User: What surface of the target does this binder cover? The target is the crossover junction endodeoxyribonuclease RusA from Mitsuokella, and the binder is a 64-residue minibinder. These are the sequences I'm starting from.

Target: MTKELFITIPVPITENHAFFYRKGMKILNKRGKEWMKNAEDSMRVAMEEQGWQTVNNEKVIVELWHYWPDKRVRDCSNSLKLLCDSIQNAGIVNNDRWLLCRQQDFSVDRENPRLEMRIRRFNNE
Starting binder: QPEIRKERFEAVDRRGRRVPVSRFTLTYKDGTTRTMDVVKRLVRRDGELHPYYFYTRREERRRQ

Predicted starting complex, target first:
Amino acid sequence: MTKELFITIPVPITENHAFFYRKGMKILNKRGKEWMKNAEDSMRVAMEEQGWQTVNNEKVIVELWHYWPDKRVRDCSNSLKLLCDSIQNAGIVNNDRWLLCRQQDFSVDRENPRLEMRIRRFNNE
Amino acid sequence: QPEIRKERFEAVDRRGRRVPVSRFTLTYKDGTTRTMDVVKRLVRRDGELHPYYFYTRREERRRQ
Repeated sequence: MTKELFITIPVPITENHAFFYRKGMKILNKRGKEWMKNAEDSMRVAMEEQGWQTVNNEKVIVELWHYWPDKRVRDCSNSLKLLCDSIQNAGIVNNDRWLLCRQQDFSVDRENPRLEMRIRRFNNE
Repeated sequence: QPEIRKERFEAVDRRGRRVPVSRFTLTYKDGTTRTMDVVKRLVRRDGELHPYYFYTRREERRRQ
């Protein structure tokens, strides 16, 4: 079994662009659903290709490198909830409460905007 | 969790080089299939070479 999982997914969208509100309820819109579906597919493929098994009830570190499509001001933390939900849905962990997300860096890559992740169990540091 | 089928082939990148590609087909219980291609690359990070796997979505087909 691999000790590290490397994943590249589409650059995240913000919660403002992923949700709308109806009758006081926060509802995932089409853009949010499509981003999550694409991200989760990439995660499932990475798990299969690299031999990652679901981690149950143990801390998992998620290191994050953002590559933005332009120089507009963005807050890396605004997409963390959507990201963590996707990580759980793909089965990298059984529950996203165990995720330790760590912002490492950000930069601009106009040709290939993306989020790169390095994922590993906390106790294997 | 979808069923996952994998196949391997070689493709030609933008610079004319032959690169190995893994093509994954994910089939979900609702009959939707999605296909992704994966290319392994080496990138330098923090002074070390690390393998990184690049994922390109190919297509989505919904069962009718």

Reply: It covers one face of a helix, from Lys37 to Gln50, and the strands beside it, which offer Phe6, Thr8, Trp65, Tyr67, Arg114, Glu116 and Arg118. The surface is mixed: Val45 and Phe6 are greasy, Asp41, Glu48, Glu49 and Glu116 are acidic, and Lys37, Arg44, Arg114 and Arg118 are basic. In the starting design, the binder's Ile4, Phe24 and Leu26 lie along the helix, Lys6 pairs with target Glu49, and the binder's Arg45 pairs with target Glu116. All of this is computed: the structures are models, and each verdict on binding comes from a model's score of the interface, not from an experiment.

User: The first design is I4L+F24Y, on the first two strands. What happens?

Reply: Computed binding goes up, so this becomes the best design so far. Phe24 rests against target Val45, Glu48 and Glu49. Tyr24 keeps all three neighbors and adds hydrogen bonds to Glu49, both to its side chain and to its backbone. Leu4 touches the same residues Ile4 did, Arg44 and Glu48. The added hydroxyl at position 24 probably helps, since it gives an acidic neighbor a polar partner, but the two swaps are not separated.

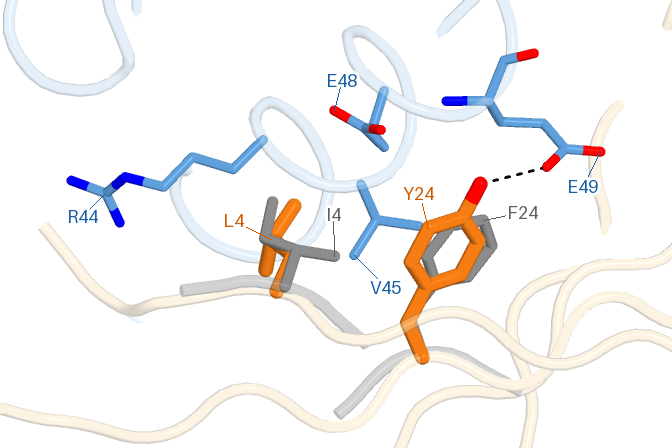
I4L+F24Y beside target residues Arg44, Val45, Glu48 and Glu49, with the old side chains in gray, the new ones in orange and the target's residues in blue. Throughout, dashed lines are the polar contacts of just the one model drawn; the text follows the consensus of the predictions, so the two can differ.

User: Building on that, what about K6R+Y52R+Y55S? Position 6 is on the first strand, and 52 and 55 are on the last.

Reply: The trio is predicted to improve binding, and it is carried forward. Arg6 keeps the salt bridge Lys6 had with target Glu49. Tyr52 touches Thr8, Arg114 and Glu116 and hydrogen-bonds to Asn112 and Arg114. Arg52 gives up most of that for a salt bridge with Glu116, although it sits near the like charge of Arg114. Ser55 loses Tyr55's contacts with Thr8 and Val45. The new charge pair at Glu116 may outweigh what is lost, but no single swap can take the credit.

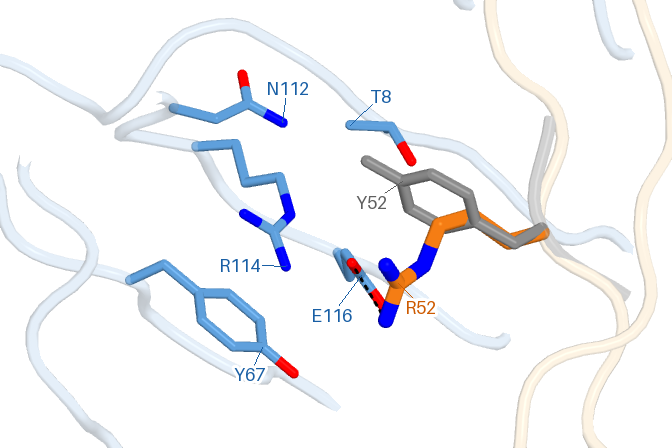
Y52R near target residues Thr8, Tyr67, Asn112, Arg114 and Glu116.

User: Now Y24L+Y53F, which takes a hydroxyl away from two strand positions. Better or worse?

Reply: Worse: the pair is predicted to impair binding, and the best design so far stays as it was. Leu24 still meets target Val45 and Glu48 but loses Glu49, along with both hydrogen bonds to it. Phe53 keeps Tyr53's neighbors, Phe6, Glu49 and Gln50. The lost polar contacts at position 24 are the likelier cause, though the swaps were made together.

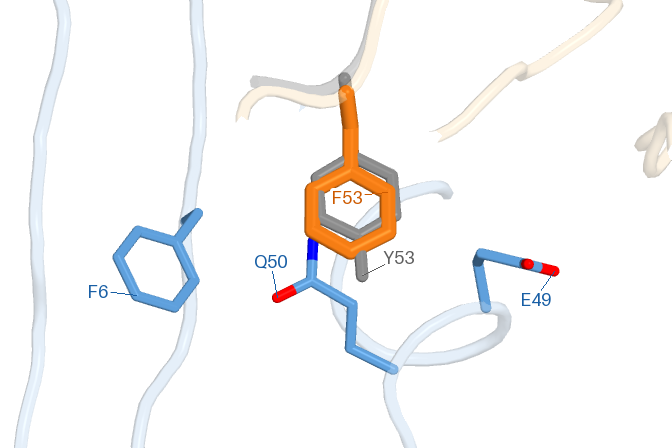
Y53F beside target residues Phe6, Glu49 and Gln50.

User: Next is H50M+R57W, both on the last strand. What does the model say?

Reply: It scores above the best design so far and takes its place. His50 has only a glancing contact with target Phe6, while Met50 settles firmly against it. Arg57 has no lasting contact, whereas Trp57 lies against Asp41. Leu4 and Met36 of the binder also pick up Val45. A flexible, greasy side chain suits an aromatic neighbor, which may be part of the gain; the share due to Trp57 is unknown.

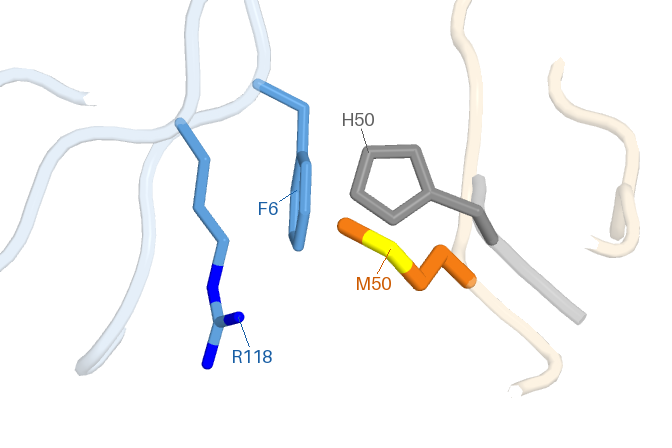
H50M near target residues Phe6 and Arg118.

User: What if three positions change at once, Y24F+R45Q+P51T?

Reply: Predicted binding goes down, so the swaps are dropped. Phe24 still rests on target Val45, Glu48 and Glu49 but has no hydrogen bonds to Glu49. Gln45 loses everything Arg45 had: contact with Trp65, a hydrogen bond to Tyr67 and a salt bridge with Glu116. Thr51 only grazes Phe6, where Pro51 sat snugly. Loss of the positive charge facing Glu116 is one plausible reason among several.

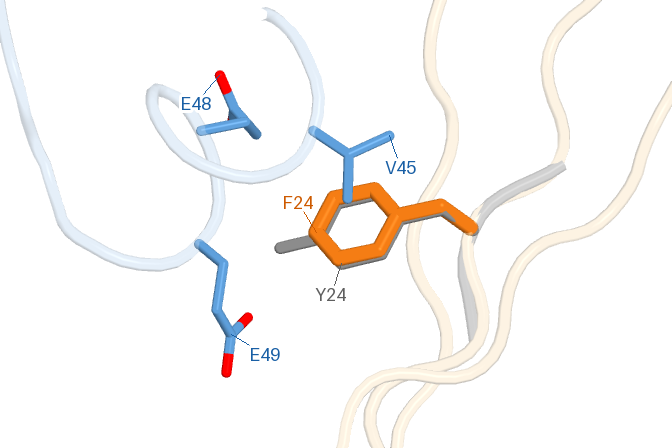
Y24F beside target residues Val45, Glu48 and Glu49.

User: Then P2E+P51D, which puts an acid at each of two proline positions. How does it fare?

Reply: It is predicted to be strongly deleterious, and the best design so far stands. Pro2, in the loop at the start of the chain, touches target Arg44; Glu2 does not, despite its opposite charge, and neighboring Gln1 lets go of Arg44 too. Asp51 still touches Phe6. A charged group is a poor match for that aromatic ring, which may contribute, but the contacts alone don't account for so large a drop.

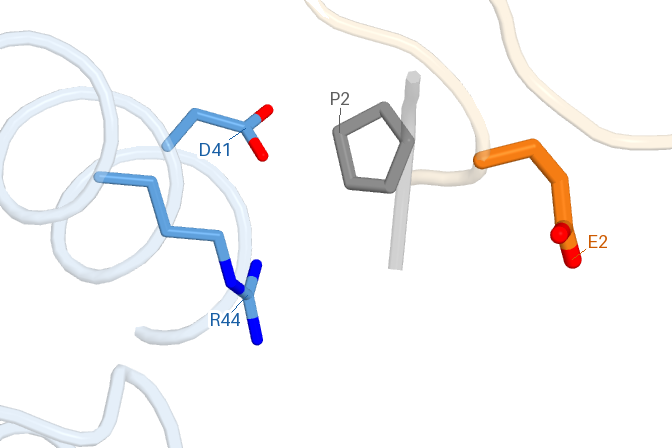
P2E near target residues Asp41 and Arg44.

User: How about L26Y+R52I, one swap facing the helix and one facing the strands?

Reply: Computed binding falls a long way, and neither swap is kept. Leu26 sits against target Asp41 and Val45, and Arg52 pairs with Glu116. For the new design the model finds no placement it trusts, so there are no new contacts to compare. What is certain is that isoleucine has no charge to offer Glu116, which may be part of the problem.

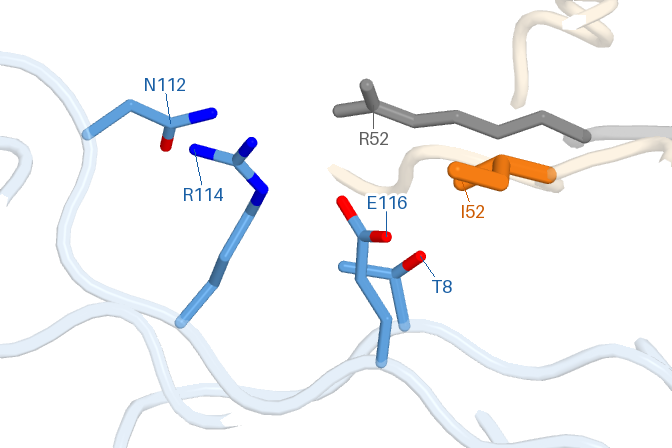
R52I near target residues Thr8, Asn112, Arg114 and Glu116.

User: And P51F+Y53I, two neighbors on the last strand?

Reply: This one scores below the best design so far, which is unchanged. Phe51 stays on target Phe6, as Pro51 did. Ile53 also keeps Phe6, and its backbone hydrogen-bonds to Thr8, but it loses Glu49 and Gln50. Arg52 gains a hydrogen bond to Tyr67, which evidently doesn't rescue the score. Isoleucine is smaller than tyrosine and not aromatic, so it may simply cover less of the helix's end.

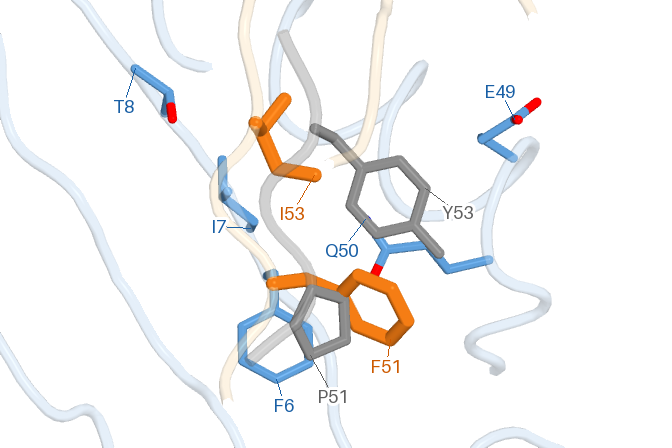
P51F+Y53I beside target residues Phe6, Ile7, Thr8, Glu49 and Gln50.

User: Now Q1N+P2F+L26H: two loop positions and the middle of the second strand.

Reply: The set is predicted to be very harmful, so it goes no further. Asn1 loses target Arg44, while Phe2 keeps it. His26 still meets Asp41 but no longer Val45. Elsewhere, Leu4 loses Arg44 and Tyr28 loses its packing against Asp41. Histidine is more polar than leucine and so a weaker match for Val45, a likely factor, though three swaps are mixed here.

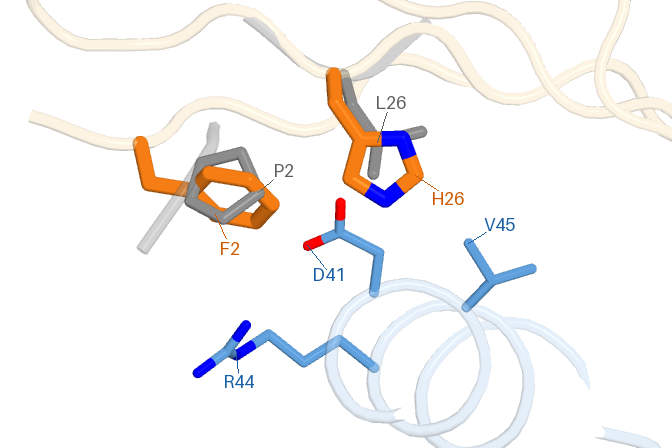
P2F+L26H near target residues Asp41, Arg44 and Val45.

User: What about Y24Q+L26E, both on the strand that faces the helix?

Reply: Again there is a large predicted loss, and the best design so far holds. Tyr24 and Leu26 together cover target Asp41, Val45, Glu48 and Glu49. With Gln24 and Glu26, the model can't place the binder with any confidence, so the new contacts can't be read. Glu26 would bring a negative charge to a stretch already rich in acids, and repulsion is a reasonable guess at the cause.

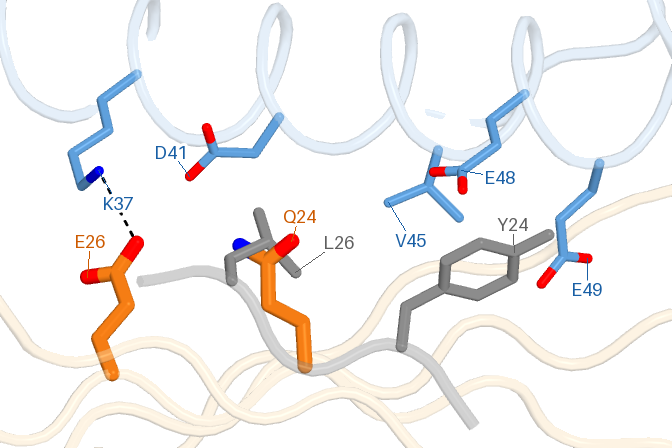
Y24Q+L26E near target residues Lys37, Asp41, Val45, Glu48 and Glu49.

User: Does R52Y+Y53L do anything useful on the last strand?

Reply: No, it is predicted to be harmful, and both positions stay as they were. Tyr52 touches target Thr8 and Glu116 but cannot form the salt bridge Arg52 makes with Glu116. Leu53 reaches Ala46 and Gln50, giving up Phe6 and Glu49. The missing charge pair probably matters, but the change at position 53 could matter as much.

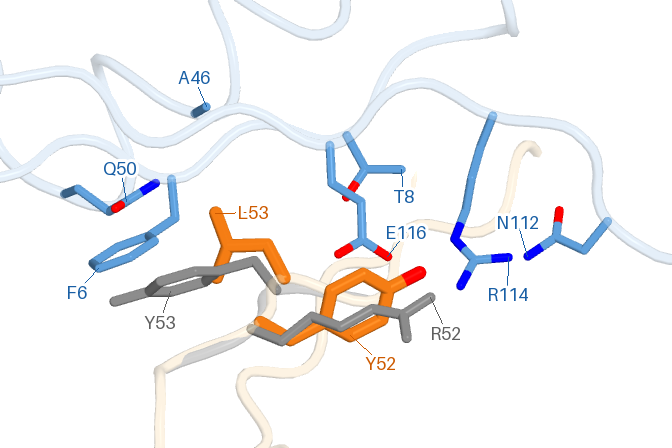
R52Y+Y53L near target residues Phe6, Thr8, Ala46, Gln50, Asn112, Arg114 and Glu116.

User: Next, Y24I+P51K.

Reply: Predicted binding drops sharply, so the design is set aside. Ile24 holds on to target Val45 and Glu49 but loses Glu48 and both hydrogen bonds. Lys51 still lies against Phe6, and the binder's Tyr53 loses Glu49. Arg6 gains a hydrogen bond to the backbone of Glu48, which doesn't offset the rest. Isoleucine can fill greasy space but has no polar group for Glu49, a likely part of the loss.

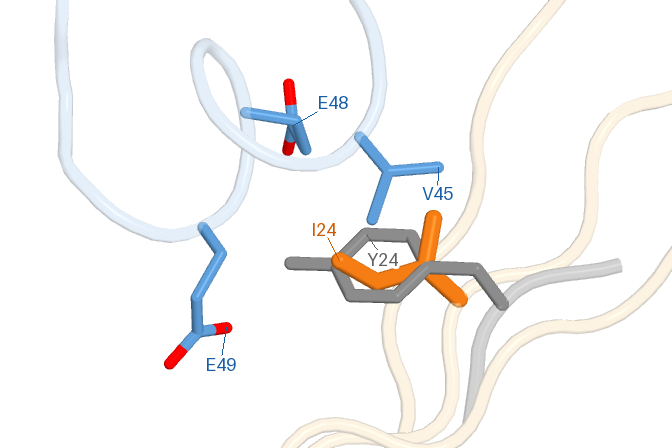
Y24I beside target residues Val45, Glu48 and Glu49.

User: The helix is acidic there, so what about a lysine? The design is R8V+Y24K.

Reply: Even so, it scores far below the best design so far. Lys24 does form salt bridges with target Glu48 and Glu49 and still touches Val45, but Tyr24's hydrogen bonds are gone. Val8 loses the salt bridge Arg8 made with Glu49. One positive charge arrives as another leaves, so the swaps bring no net gain in charge attraction, which may be why the new salt bridges don't pay.

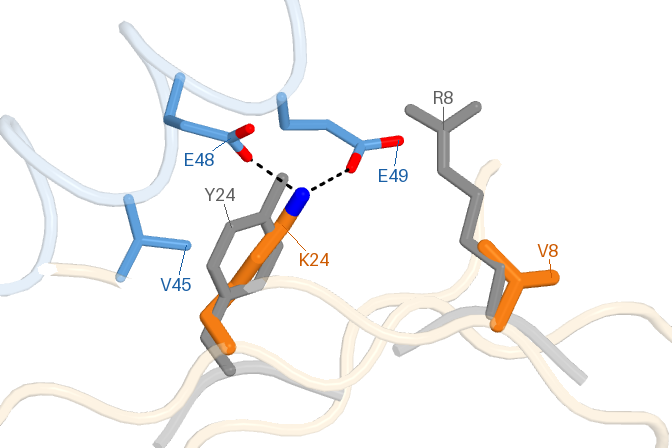
R8V+Y24K beside target residues Val45, Glu48 and Glu49.

User: And L26Q+R45Y?

Reply: This pair is predicted to impair binding severely, and it is not kept. Gln26 keeps target Asp41 but loses Val45. Tyr45 stays on Trp65 and hydrogen-bonds to Trp65 and Asp105, yet loses Tyr67 and the salt bridge with Glu116. The damage spreads: Arg6 loses its salt bridge with Glu49, and Pro2 and Leu4 lose Arg44. A polar side chain against Val45 and a missing charge at Glu116 are both plausible causes.

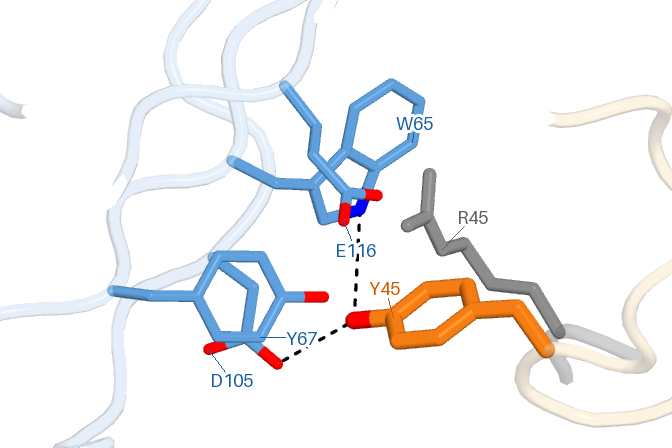
R45Y near target residues Trp65, Tyr67, Asp105 and Glu116.

User: What does R45T+P51M do?

Reply: Computed binding goes down, and the best design so far remains. Thr45 is left with no lasting contact, so target Trp65, Tyr67 and Glu116 all lose their partner at this position. Met51 merely brushes Phe6. Threonine is short and uncharged and can't replace arginine's pairing with Glu116, which fits the loss without proving the cause.

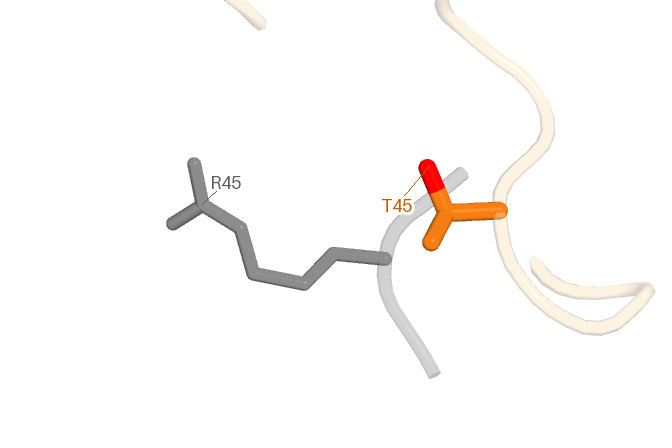
R45T, with the old binder laid onto the new pose; no target residue is close enough to be drawn.

User: Three swaps now: R8Y+R52Y+Y53A.

Reply: They are predicted to be deleterious together, and none is adopted. Tyr8 loses the salt bridge with target Glu49. Tyr52 touches Phe6, Ile7, Glu116 and Met117 but has no salt bridge with Glu116. Ala53 keeps only backbone hydrogen bonds to Thr8. Two positive charges that faced acids are gone, which probably outweighs the new contacts around Tyr52.

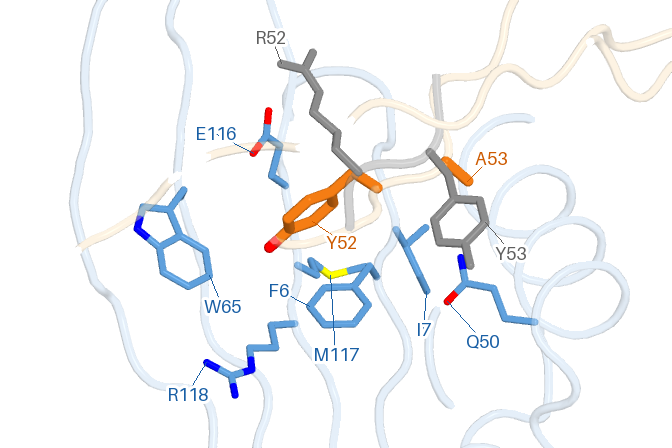
R52Y+Y53A near target residues Phe6, Ile7, Gln50, Trp65, Glu116, Met117 and Arg118.

User: What about F54T+R63E, one on the last strand and one in the closing loop?

Reply: The pair is predicted to be beneficial and becomes the best design so far. Neither position has a lasting contact with the target, before or after. The one change at the interface is a small loss, as Leu4 lets go of target Arg44. The contacts don't explain this gain, and the two swaps are not separated.

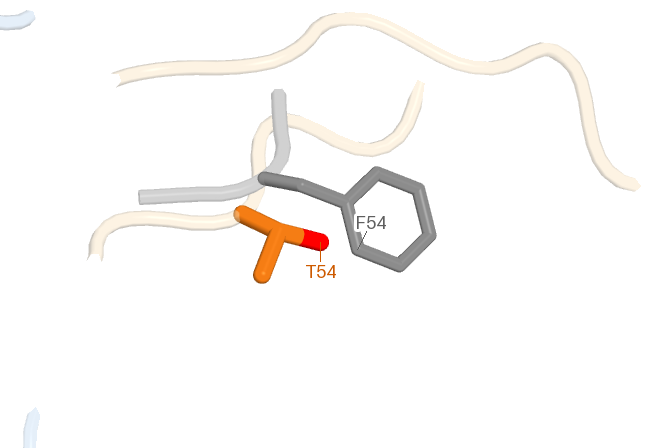
F54T on the binder's last strand, where no target residue is close enough to be drawn.

User: And E3R+E10P, both on the first strand?

Reply: It looks neutral: computed binding is about the same, so the best design so far stays. Glu3 and Glu10 don't touch the target, and neither do Arg3 and Pro10. With no contact made or lost, a flat result is unsurprising.

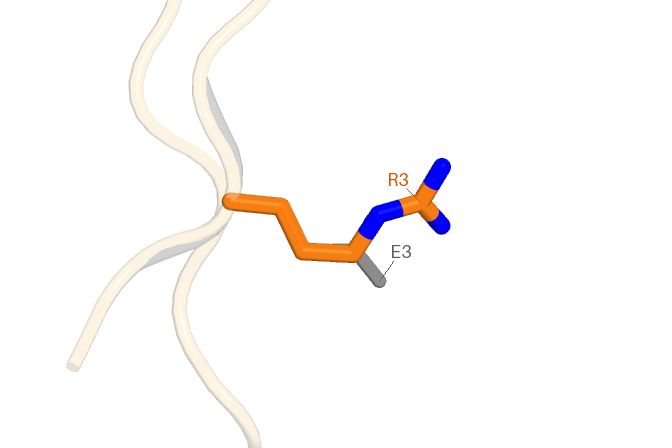
E3R on the binder's first strand, where no target residue is close enough to be drawn.

User: So which design comes out best overall?

Reply: The one that added F54T+R63E. It also carries I4L+F24Y, K6R+Y52R+Y55S and H50M+R57W, and its predicted binding is far above the starting design's. Whether it binds in reality is unknown.

Best design: QPELRRERFEAVDRRGRRVPVSRYTLTYKDGTTRTMDVVKRLVRRDGELMPRYTSTWREERREQ

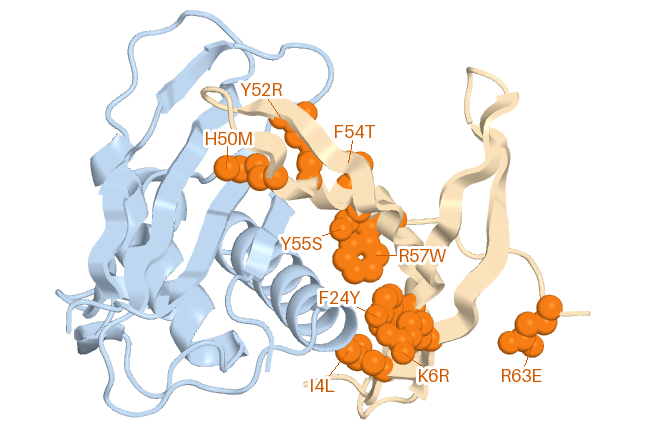
The whole modelled complex, with the target in pale blue, the binder in pale orange and the side chains that differ from the start shown as orange spheres.

User: What does this target want from a binder, then?

Reply: The predictions favor a greasy core ringed by well-placed charges. At position 26, leucine belongs against target Asp41 and Val45: tyrosine, histidine, glutamate and glutamine all came with large losses. At 24, tyrosine combines contact with Val45 and hydrogen bonds to Glu49; leucine, phenylalanine, isoleucine, glutamine and lysine all fared worse.

Around that core, arginines face acids. Arg6 and Arg8 pair with Glu49, while Arg45 and Arg52 pair with Glu116. Every design that removed the arginine at 8, 45 or 52 lost predicted binding, even when a tyrosine found other contacts.

At the far end, the model favors methionine at 50 and proline at 51 against Phe6, with Tyr53 reaching Phe6, Glu49 and Gln50. Five replacements at 51 and four at 53 all sat in weaker designs. Pro2 looks worth keeping beside Arg44, and Trp57 arrived in a design that improved.

What to avoid is a polar or acidic side chain at 26, an uncharged one opposite Glu116, and the assumption that any new salt bridge is a gain. Nearly all these swaps were tested in company, so each lesson is a strong hint, not an isolated effect. Positions away from the interface can count too, as F54T+R63E suggests, for reasons the contacts don't show.